The starting design is a 93-residue minibinder that lays its second strand alongside a strand of the target, a STAS domain-containing protein from Actinomycetota, and rests its first helix on the neighboring sheet surface. Every structure and outcome here is computed, and nothing comes from a binding experiment.

Target: MNSFVVVRLDGAALVWTDWTLNGTVAPELYRVLQELLDTGAKPVVIDLVEVPSIDSSAVAVLAAAAVRAGQLGFGLELRLPGGHAIPVRDAAQLRSALMLAYPTAA

Starting design: MEEELELRIRVEIDDEPVDVEVYIAEPSPEEIVDVMVSVARVVKKEAREKGLKPSNINFRFTLRGRTVEIKFGDGNYEVTVGGHDFPITIRDV

Here is the predicted structure of the unmutated complex.
């Protein structure tokens, strides 16, 4: 089922799902991520540890969040399958990390 | 047809409030329950990583103008609607 969850704890915001991220939720995910960044959640954590796949629309939404985080100087953290947490500095780094974790996303 | 893309949920972990928002397209009642079970697992995990002791998680939200509360204990679920208990057995959890 296409869904995602936002948990706000101690000033941080965790965005989590255990389902495929695709175009069904991408527009709402975009709006939510932009709002979290604009309201100053520090950091915004994107947890994909249990996500089996993502598509290009989801990648674009996440890349837009990385661009916005860089503009605001706020932290964005990415958790990938395998338990690796990566502080994200820009969209290029985020795209590279996603391509390693999800080789078919392109 | 009624569509609900966002559920705003207040969660209490040992009397400490945690804000949870769930974004889901056109959920059935069973999908709402399934999502709430997943949310409880995620919130318990994150709370434990921060050194909190989540013994109970209480979800409280509004659905069609009624207050709904779902209490998660040790594998049990209790649902309260408008202050009245409505036990629900969840077979797919």
């Amino acid at each position: 089922m296409n869904s995602f969850v936002v948990v706000r704890l101690d000033g941080a915001a965790l965005v989590w799902t255990d389902w495929t991220l695709n175009g069904t939720v991408a527009p709402e995910l975009y709006r939510v991520l932009q709002e979290l960044l604009d309201t100053g959640a520090k950091p915004v954590v994107i947890d994909l540890v249990e996500v089996p796949s993502i598509d290009s629309s989801a990648v674009a939404v996440l890349a837009a969040a990385a661009v916005r985080a860089g503009q605001l100087g706020f932290g964005l953290e990415l958790r990938l399958p395998g338990g690796h947490a990566i502080p994200v500095r820009d969209a290029a780094q985020l795209r590279s990390a996603l391509m390693l974790a999800y080789p078919t996303a392109a | 047809m009624e569509e609900e893309l966002e559920l705003r949920i207040r969660v209490e972990i040992d009397d400490e409030p945690v804000d949870v928002e769930v974004y889901i397209a056109e959920p059935s009642p069973e999908e709402i329950v399934d999502v709430m079970v997943s949310v409880a697992r995620v919130v318990k995990k994150e709370a434990r990583e921060k050194g909190l002791k989540p013994s109970n998680i209480n979800f409280r939200f509004t659905l069609r103008g009624r207050t709904v509360e779902i209490k998660f204990g040790d594998g049990n679920y209790e649902v309260t609607v408008g202050g009245h208990d409505f036990p629900i057995t969840i077979r797919d959890v």

Binder D19, E21 and Y23 make backbone hydrogen bonds to target R8, V6 and F4, respectively, while the helix covers target M1, V5, V7, L9, L14 and W16. Each mutant is made from, and compared with, the best design so far, called the parent. Changes are always in the binder.

The first mutant combines Y23F and E46A. Y23 lies against target F4, V6, E28 and V32; E46 touches target L14 and forms a salt bridge with target R79. The pair ranks lower, with no reliable placement on the target. Losing either the hydroxyl or the salt bridge could be responsible.

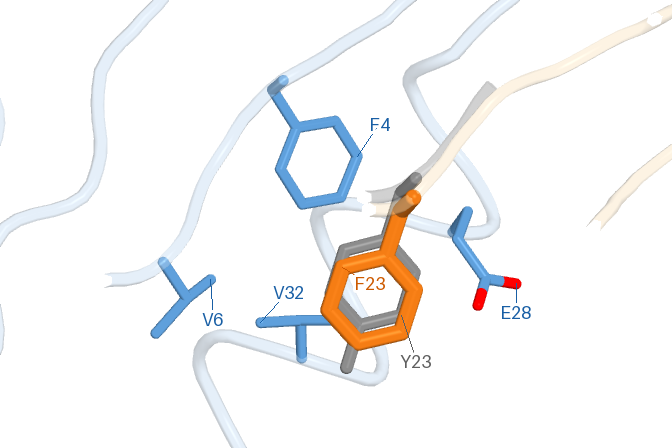
Y23F near target F4, V6, E28 and V32, with the old side chain gray, the new one orange and target residues blue. Throughout, dashed lines are the polar contacts of just the one model drawn; the description keeps to bonds found in a majority of the models.

I24N changes a strand residue touching target M1 and S3, and V42Y a helix residue against target W16. The calculation strongly disfavors them and settles on no clear binding mode. Asparagine may be too polar for its site, or tyrosine too bulky.

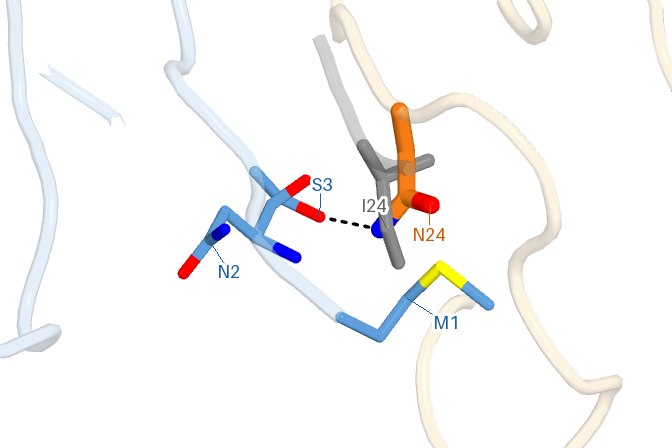
I24N beside target M1, N2 and S3.

Next come K45R, on the helix near the like-charged target R79, and G73E, at a strand position without steady target contact. This is a predicted gain, and both changes enter the parent. R45, still near target R79, now forms a salt bridge with target D47, while E73 finds no lasting partner. Salt bridges also appear from binder R41 to target D18 and E50, and from binder K50 to target D10. Arginine's reach plausibly suits this acidic patch, though its effect is not isolated.

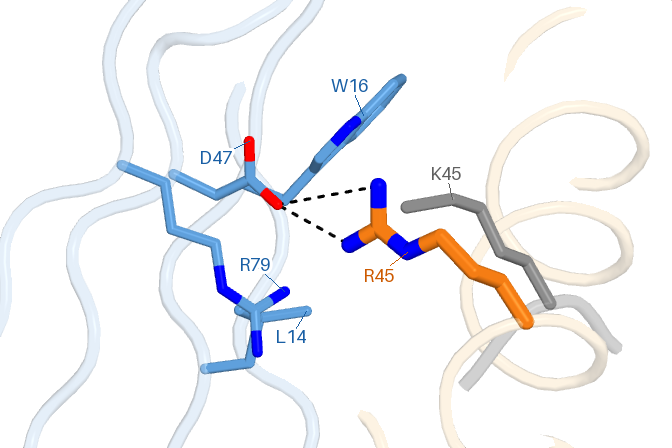
K45R among target L14, W16, D47 and R79.

E4I replaces a loop glutamate lying against target E28, and Y23E replaces the ring between the target's strand and helix. The predicted loss is large, and the docking becomes uncertain. I suspect a carboxylate is ill suited to sitting among nonpolar groups and beside target E28.

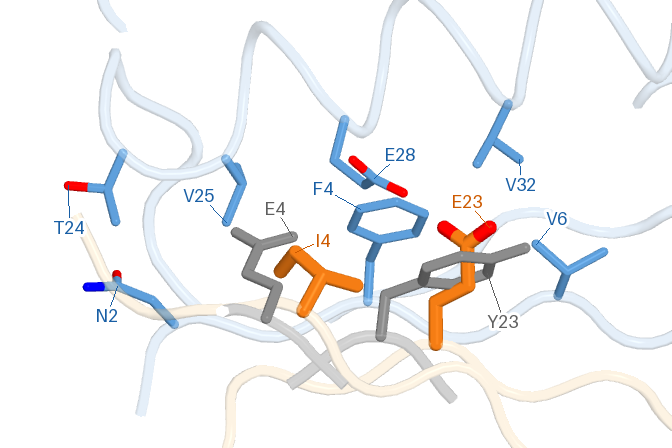
Y23E and E4I, overlaid on the parent's pose, with target F4, V6, V25, E28 and V32.

V18M and E49A alter marginal contacts: V18 grazes target V7, R8 and L9, and E49 only just reaches target R79. The mutant ranks lower. M18 does settle against target L9, but A49 has no steady contact, and binder E21 loses a salt bridge to target R8. The added packing may not repay the electrostatic cost.

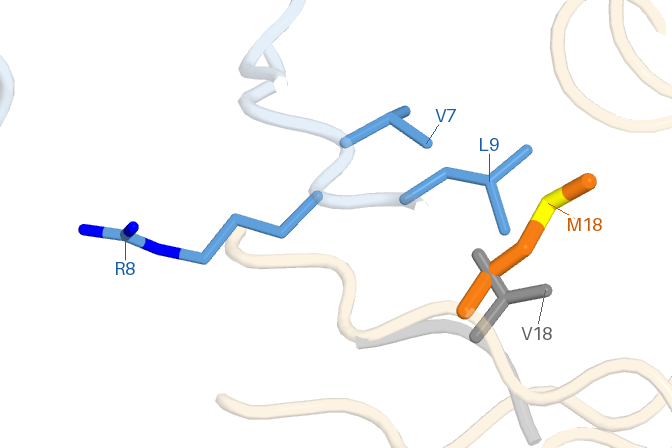
V18M beside target V7, R8 and L9.

A25L and S38L enlarge a loop residue that brushes target N2 and a helix residue resting on target W16. They rank far below the parent, without a dependable model of the complex. One or both sites may lack room for leucine.

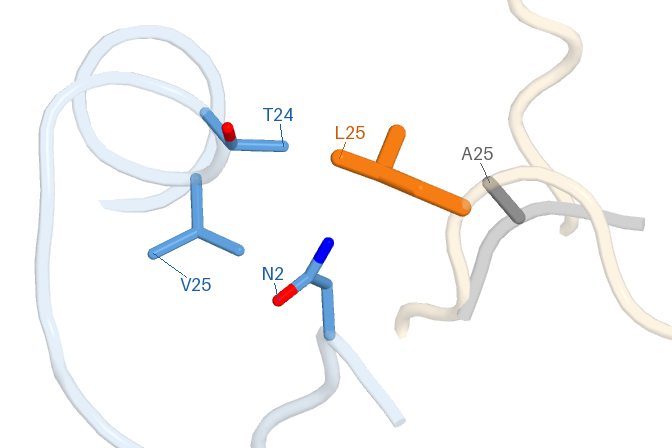
A25L near target N2, T24 and V25.

Y23R exchanges the ring on target F4, V6, E28 and V32 for a cation, while V35A trims a helix contact with target M1. The combination is heavily disfavored, and its position on the target is unresolved. Arginine could in principle pair with target E28, but both changes give up nonpolar surface, which may matter more.

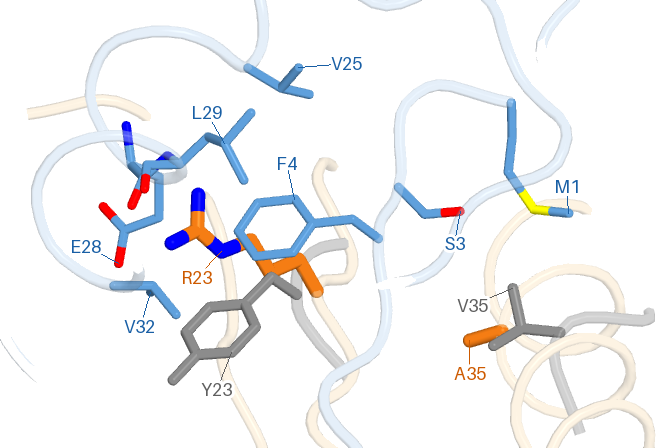
Y23R and V35A, overlaid on the parent's pose, with target M1, F4, E28 and V32.

In the I24S and R41V mutant, the outgoing isoleucine touches target M1 and S3, and the outgoing arginine lies on target W16 while pairing with target D18 and E50. A large predicted loss follows, with no trustworthy pose. Lost packing on the strand and lost charge pairing on the helix are both plausible causes.

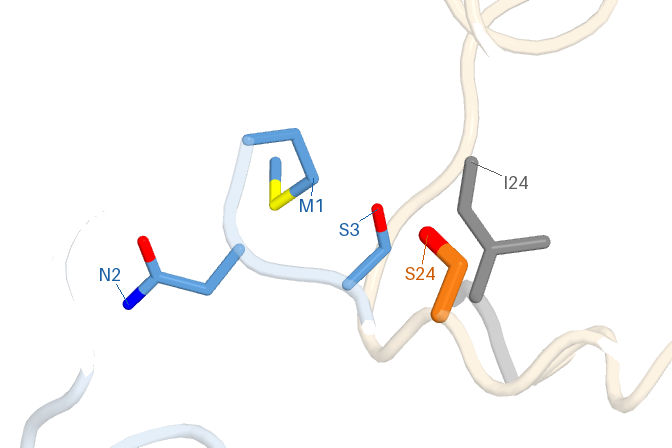
I24S beside target M1, N2 and S3.

D19N and Y23T both fall on the pairing strand, at residues whose backbones bond to target R8 and F4. This mutant ranks far lower and cannot be placed reliably. Both new residues can still form backbone bonds, so the missing ring or missing charge is the likelier explanation.

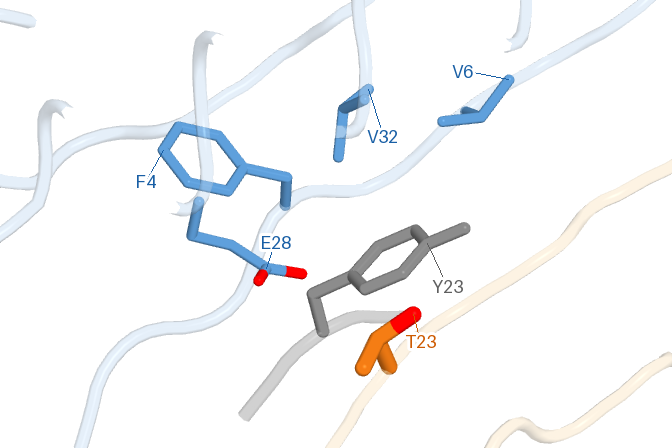
Y23T near target F4, V6, E28 and V32.

E2V and E4L change the binder's N-terminal loop, where E2 forms a salt bridge with target R31 and E4 presses on the like-charged target E28. The calculation strongly favors the pair, which is carried forward. V2 now touches target T24, and L4 lies against target V25 and E28. Binder A25 gains a backbone hydrogen bond to target N2, although binder Y23 loses contact with target V6 and binder R41 with target D18. Trading repulsion for nonpolar packing probably helps this end settle. It also suggests that Y23E drove the earlier loss alongside the similar E4I.

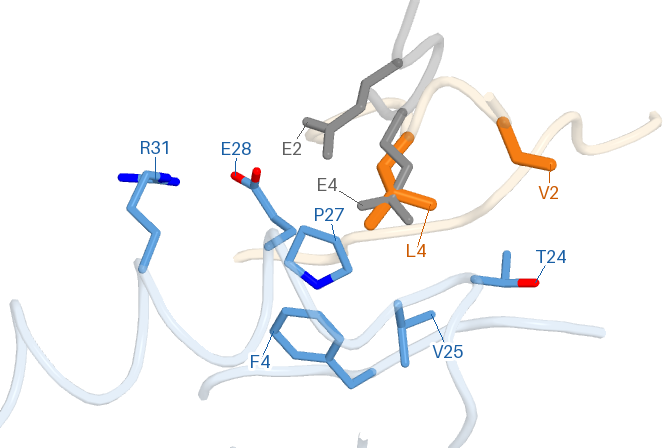
E4L and E2V with target T24, V25, E28 and R31.

K50L replaces a helix lysine that touches target L9 and pairs with target D10; N56P changes a loop residue with no regular target contact. The mutant ranks higher and becomes the parent. L50 contacts both target residues without the salt bridge, and P56 stays out of the interface. Binder E16 now meets target L9, close to the like-charged target D10, while binder V20 leaves target V7. Leucine may cover target L9 better, or proline may stiffen the loop.

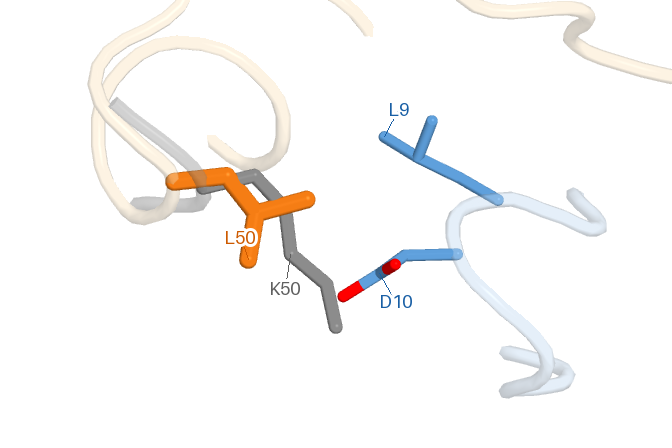
K50L beside target L9 and D10.

E21A shortens a strand residue backbone-bonded to target V6, and E31P alters a helix residue touching target M1. The result is a large predicted loss. Both contacts survive, but binder E16 and D19 stop packing against target L9 and R8, respectively. These shifts explain little; proline may strain the helix, or alanine may support the strand less well.

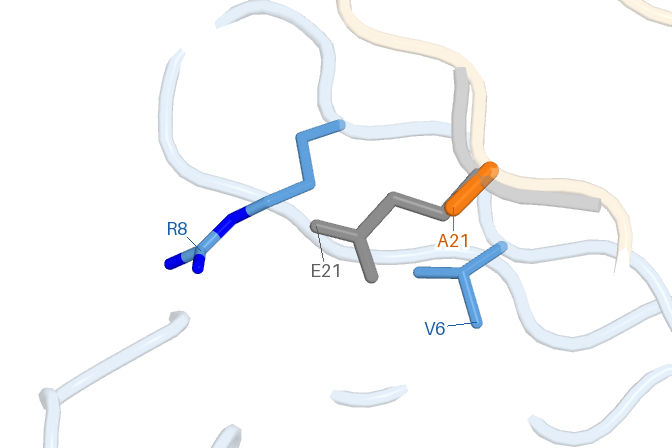
E21A beside target V6 and R8.

S38V changes the serine on target W16, and L50A the leucine on target L9 and D10. Together they are strongly disfavored. V38 keeps its contact, but A50 scarcely reaches target L9, which gains binder L52 as a neighbor and loses binder E16. Binder R41 also loses its salt bridge to target E50. Reduced cover of target L9 or a branched residue in the helix could be at fault.

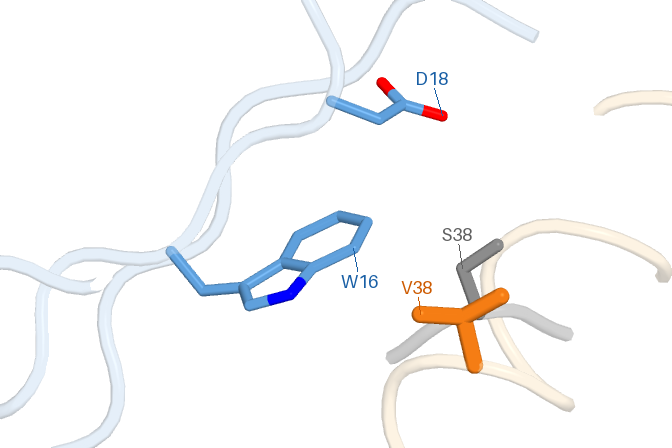
S38V near target W16 and D18.

V43K and L50I alter helix residues lying on target V7 and on target L9 and D10, respectively. The ranking falls steeply, and no convincing complex emerges. Placing a charge against target V7 seems the likelier cause, though isoleucine's different shape may contribute.

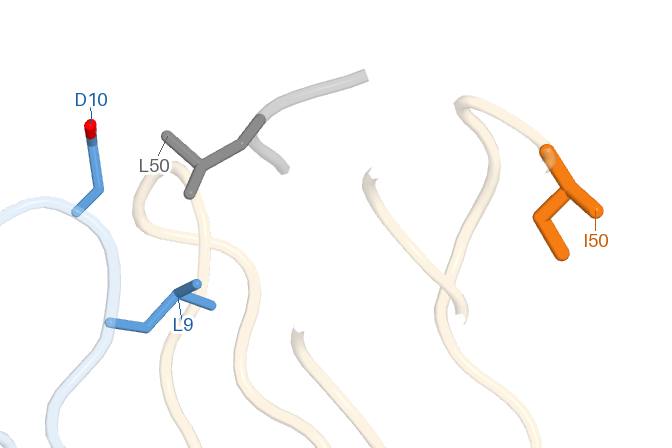
L50I, overlaid on the parent's pose, with target L9 and D10.

S38V returns at the contact with target W16, now with N76E at a strand position that makes no steady contact. The predicted loss is large. V38 still meets target W16, and E76 has no partner. Elsewhere, binder L4 shifts from target V25 to W19, binder E16 leaves target L9, and binder V20 regains target V7. Every mutant replacing S38 with something larger and nonpolar ranks far lower, suggesting a preference for serine, though none tests it alone.

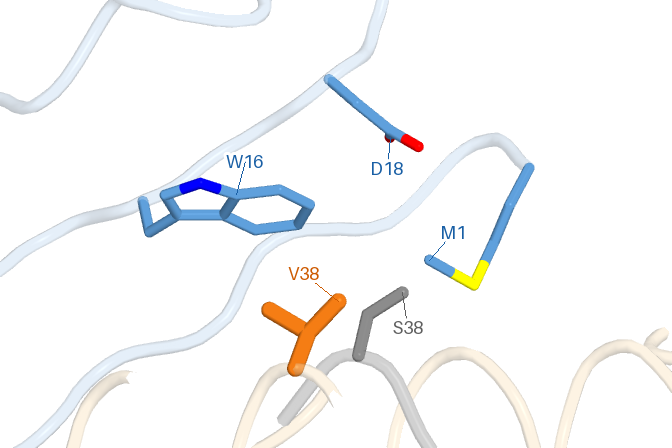
S38V with target M1, W16 and D18.

E16A removes a glutamate that touches target L9 near target D10, and E31R reverses a charge beside target M1. The calculation disfavors the pair. R31 keeps its contact and adds a hydrogen bond to target S3 and a salt bridge to target D18. However, A16 hardly reaches target L9, and binder I24 and V35 both lose target M1. The new polar contacts apparently fail to offset the lost packing.

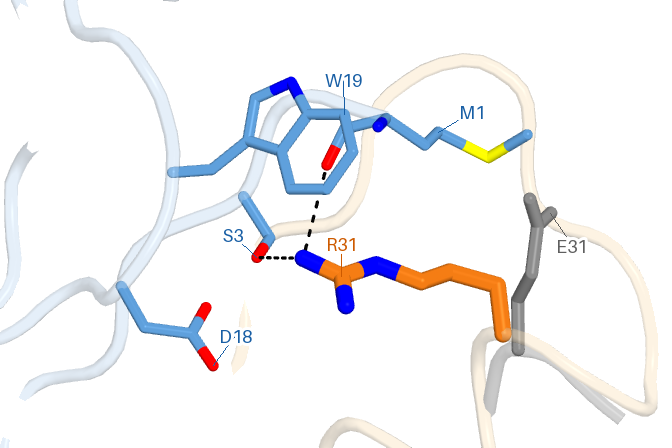
E31R among target M1, S3, D18 and W19.

The best design carries E2V, E4L, K45R, K50L, N56P and G73E. It ranks far above the start, and its interface is predicted with confidence.

Final design: MVELLELRIRVEIDDEPVDVEVYIAEPSPEEIVDVMVSVARVVKREARELGLKPSPINFRFTLRGRTVEIKFEDGNYEVTVGGHDFPITIRDV

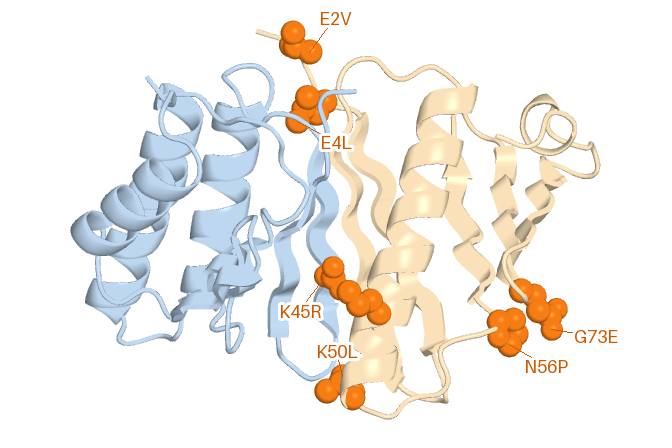
The final complex, with the target pale blue, the binder pale orange and side chains that differ from the start as orange spheres.

The predictions favor a binder whose backbone pairs with target R8, V6, F4 and N2 through positions 19, 21, 23 and 25, with tyrosine at 23 and a nonpolar side chain at 24. On the binder's helix, they favor nonpolar V35, V42, V43 and L50 over the target's sheet, a small serine at 38, and R41, R45 and E46 facing target E50, D47 and R79. Binder positions 2 and 4 do better with aliphatic side chains than with acids near the target's helix. Because the changes come in pairs, each single-site preference is an inference. On that basis, avoid replacing binder Y23, putting polar groups at 24 or 43, adding bulk against target W16, placing proline in the contact helix, or gaining salt bridges at the expense of existing packing.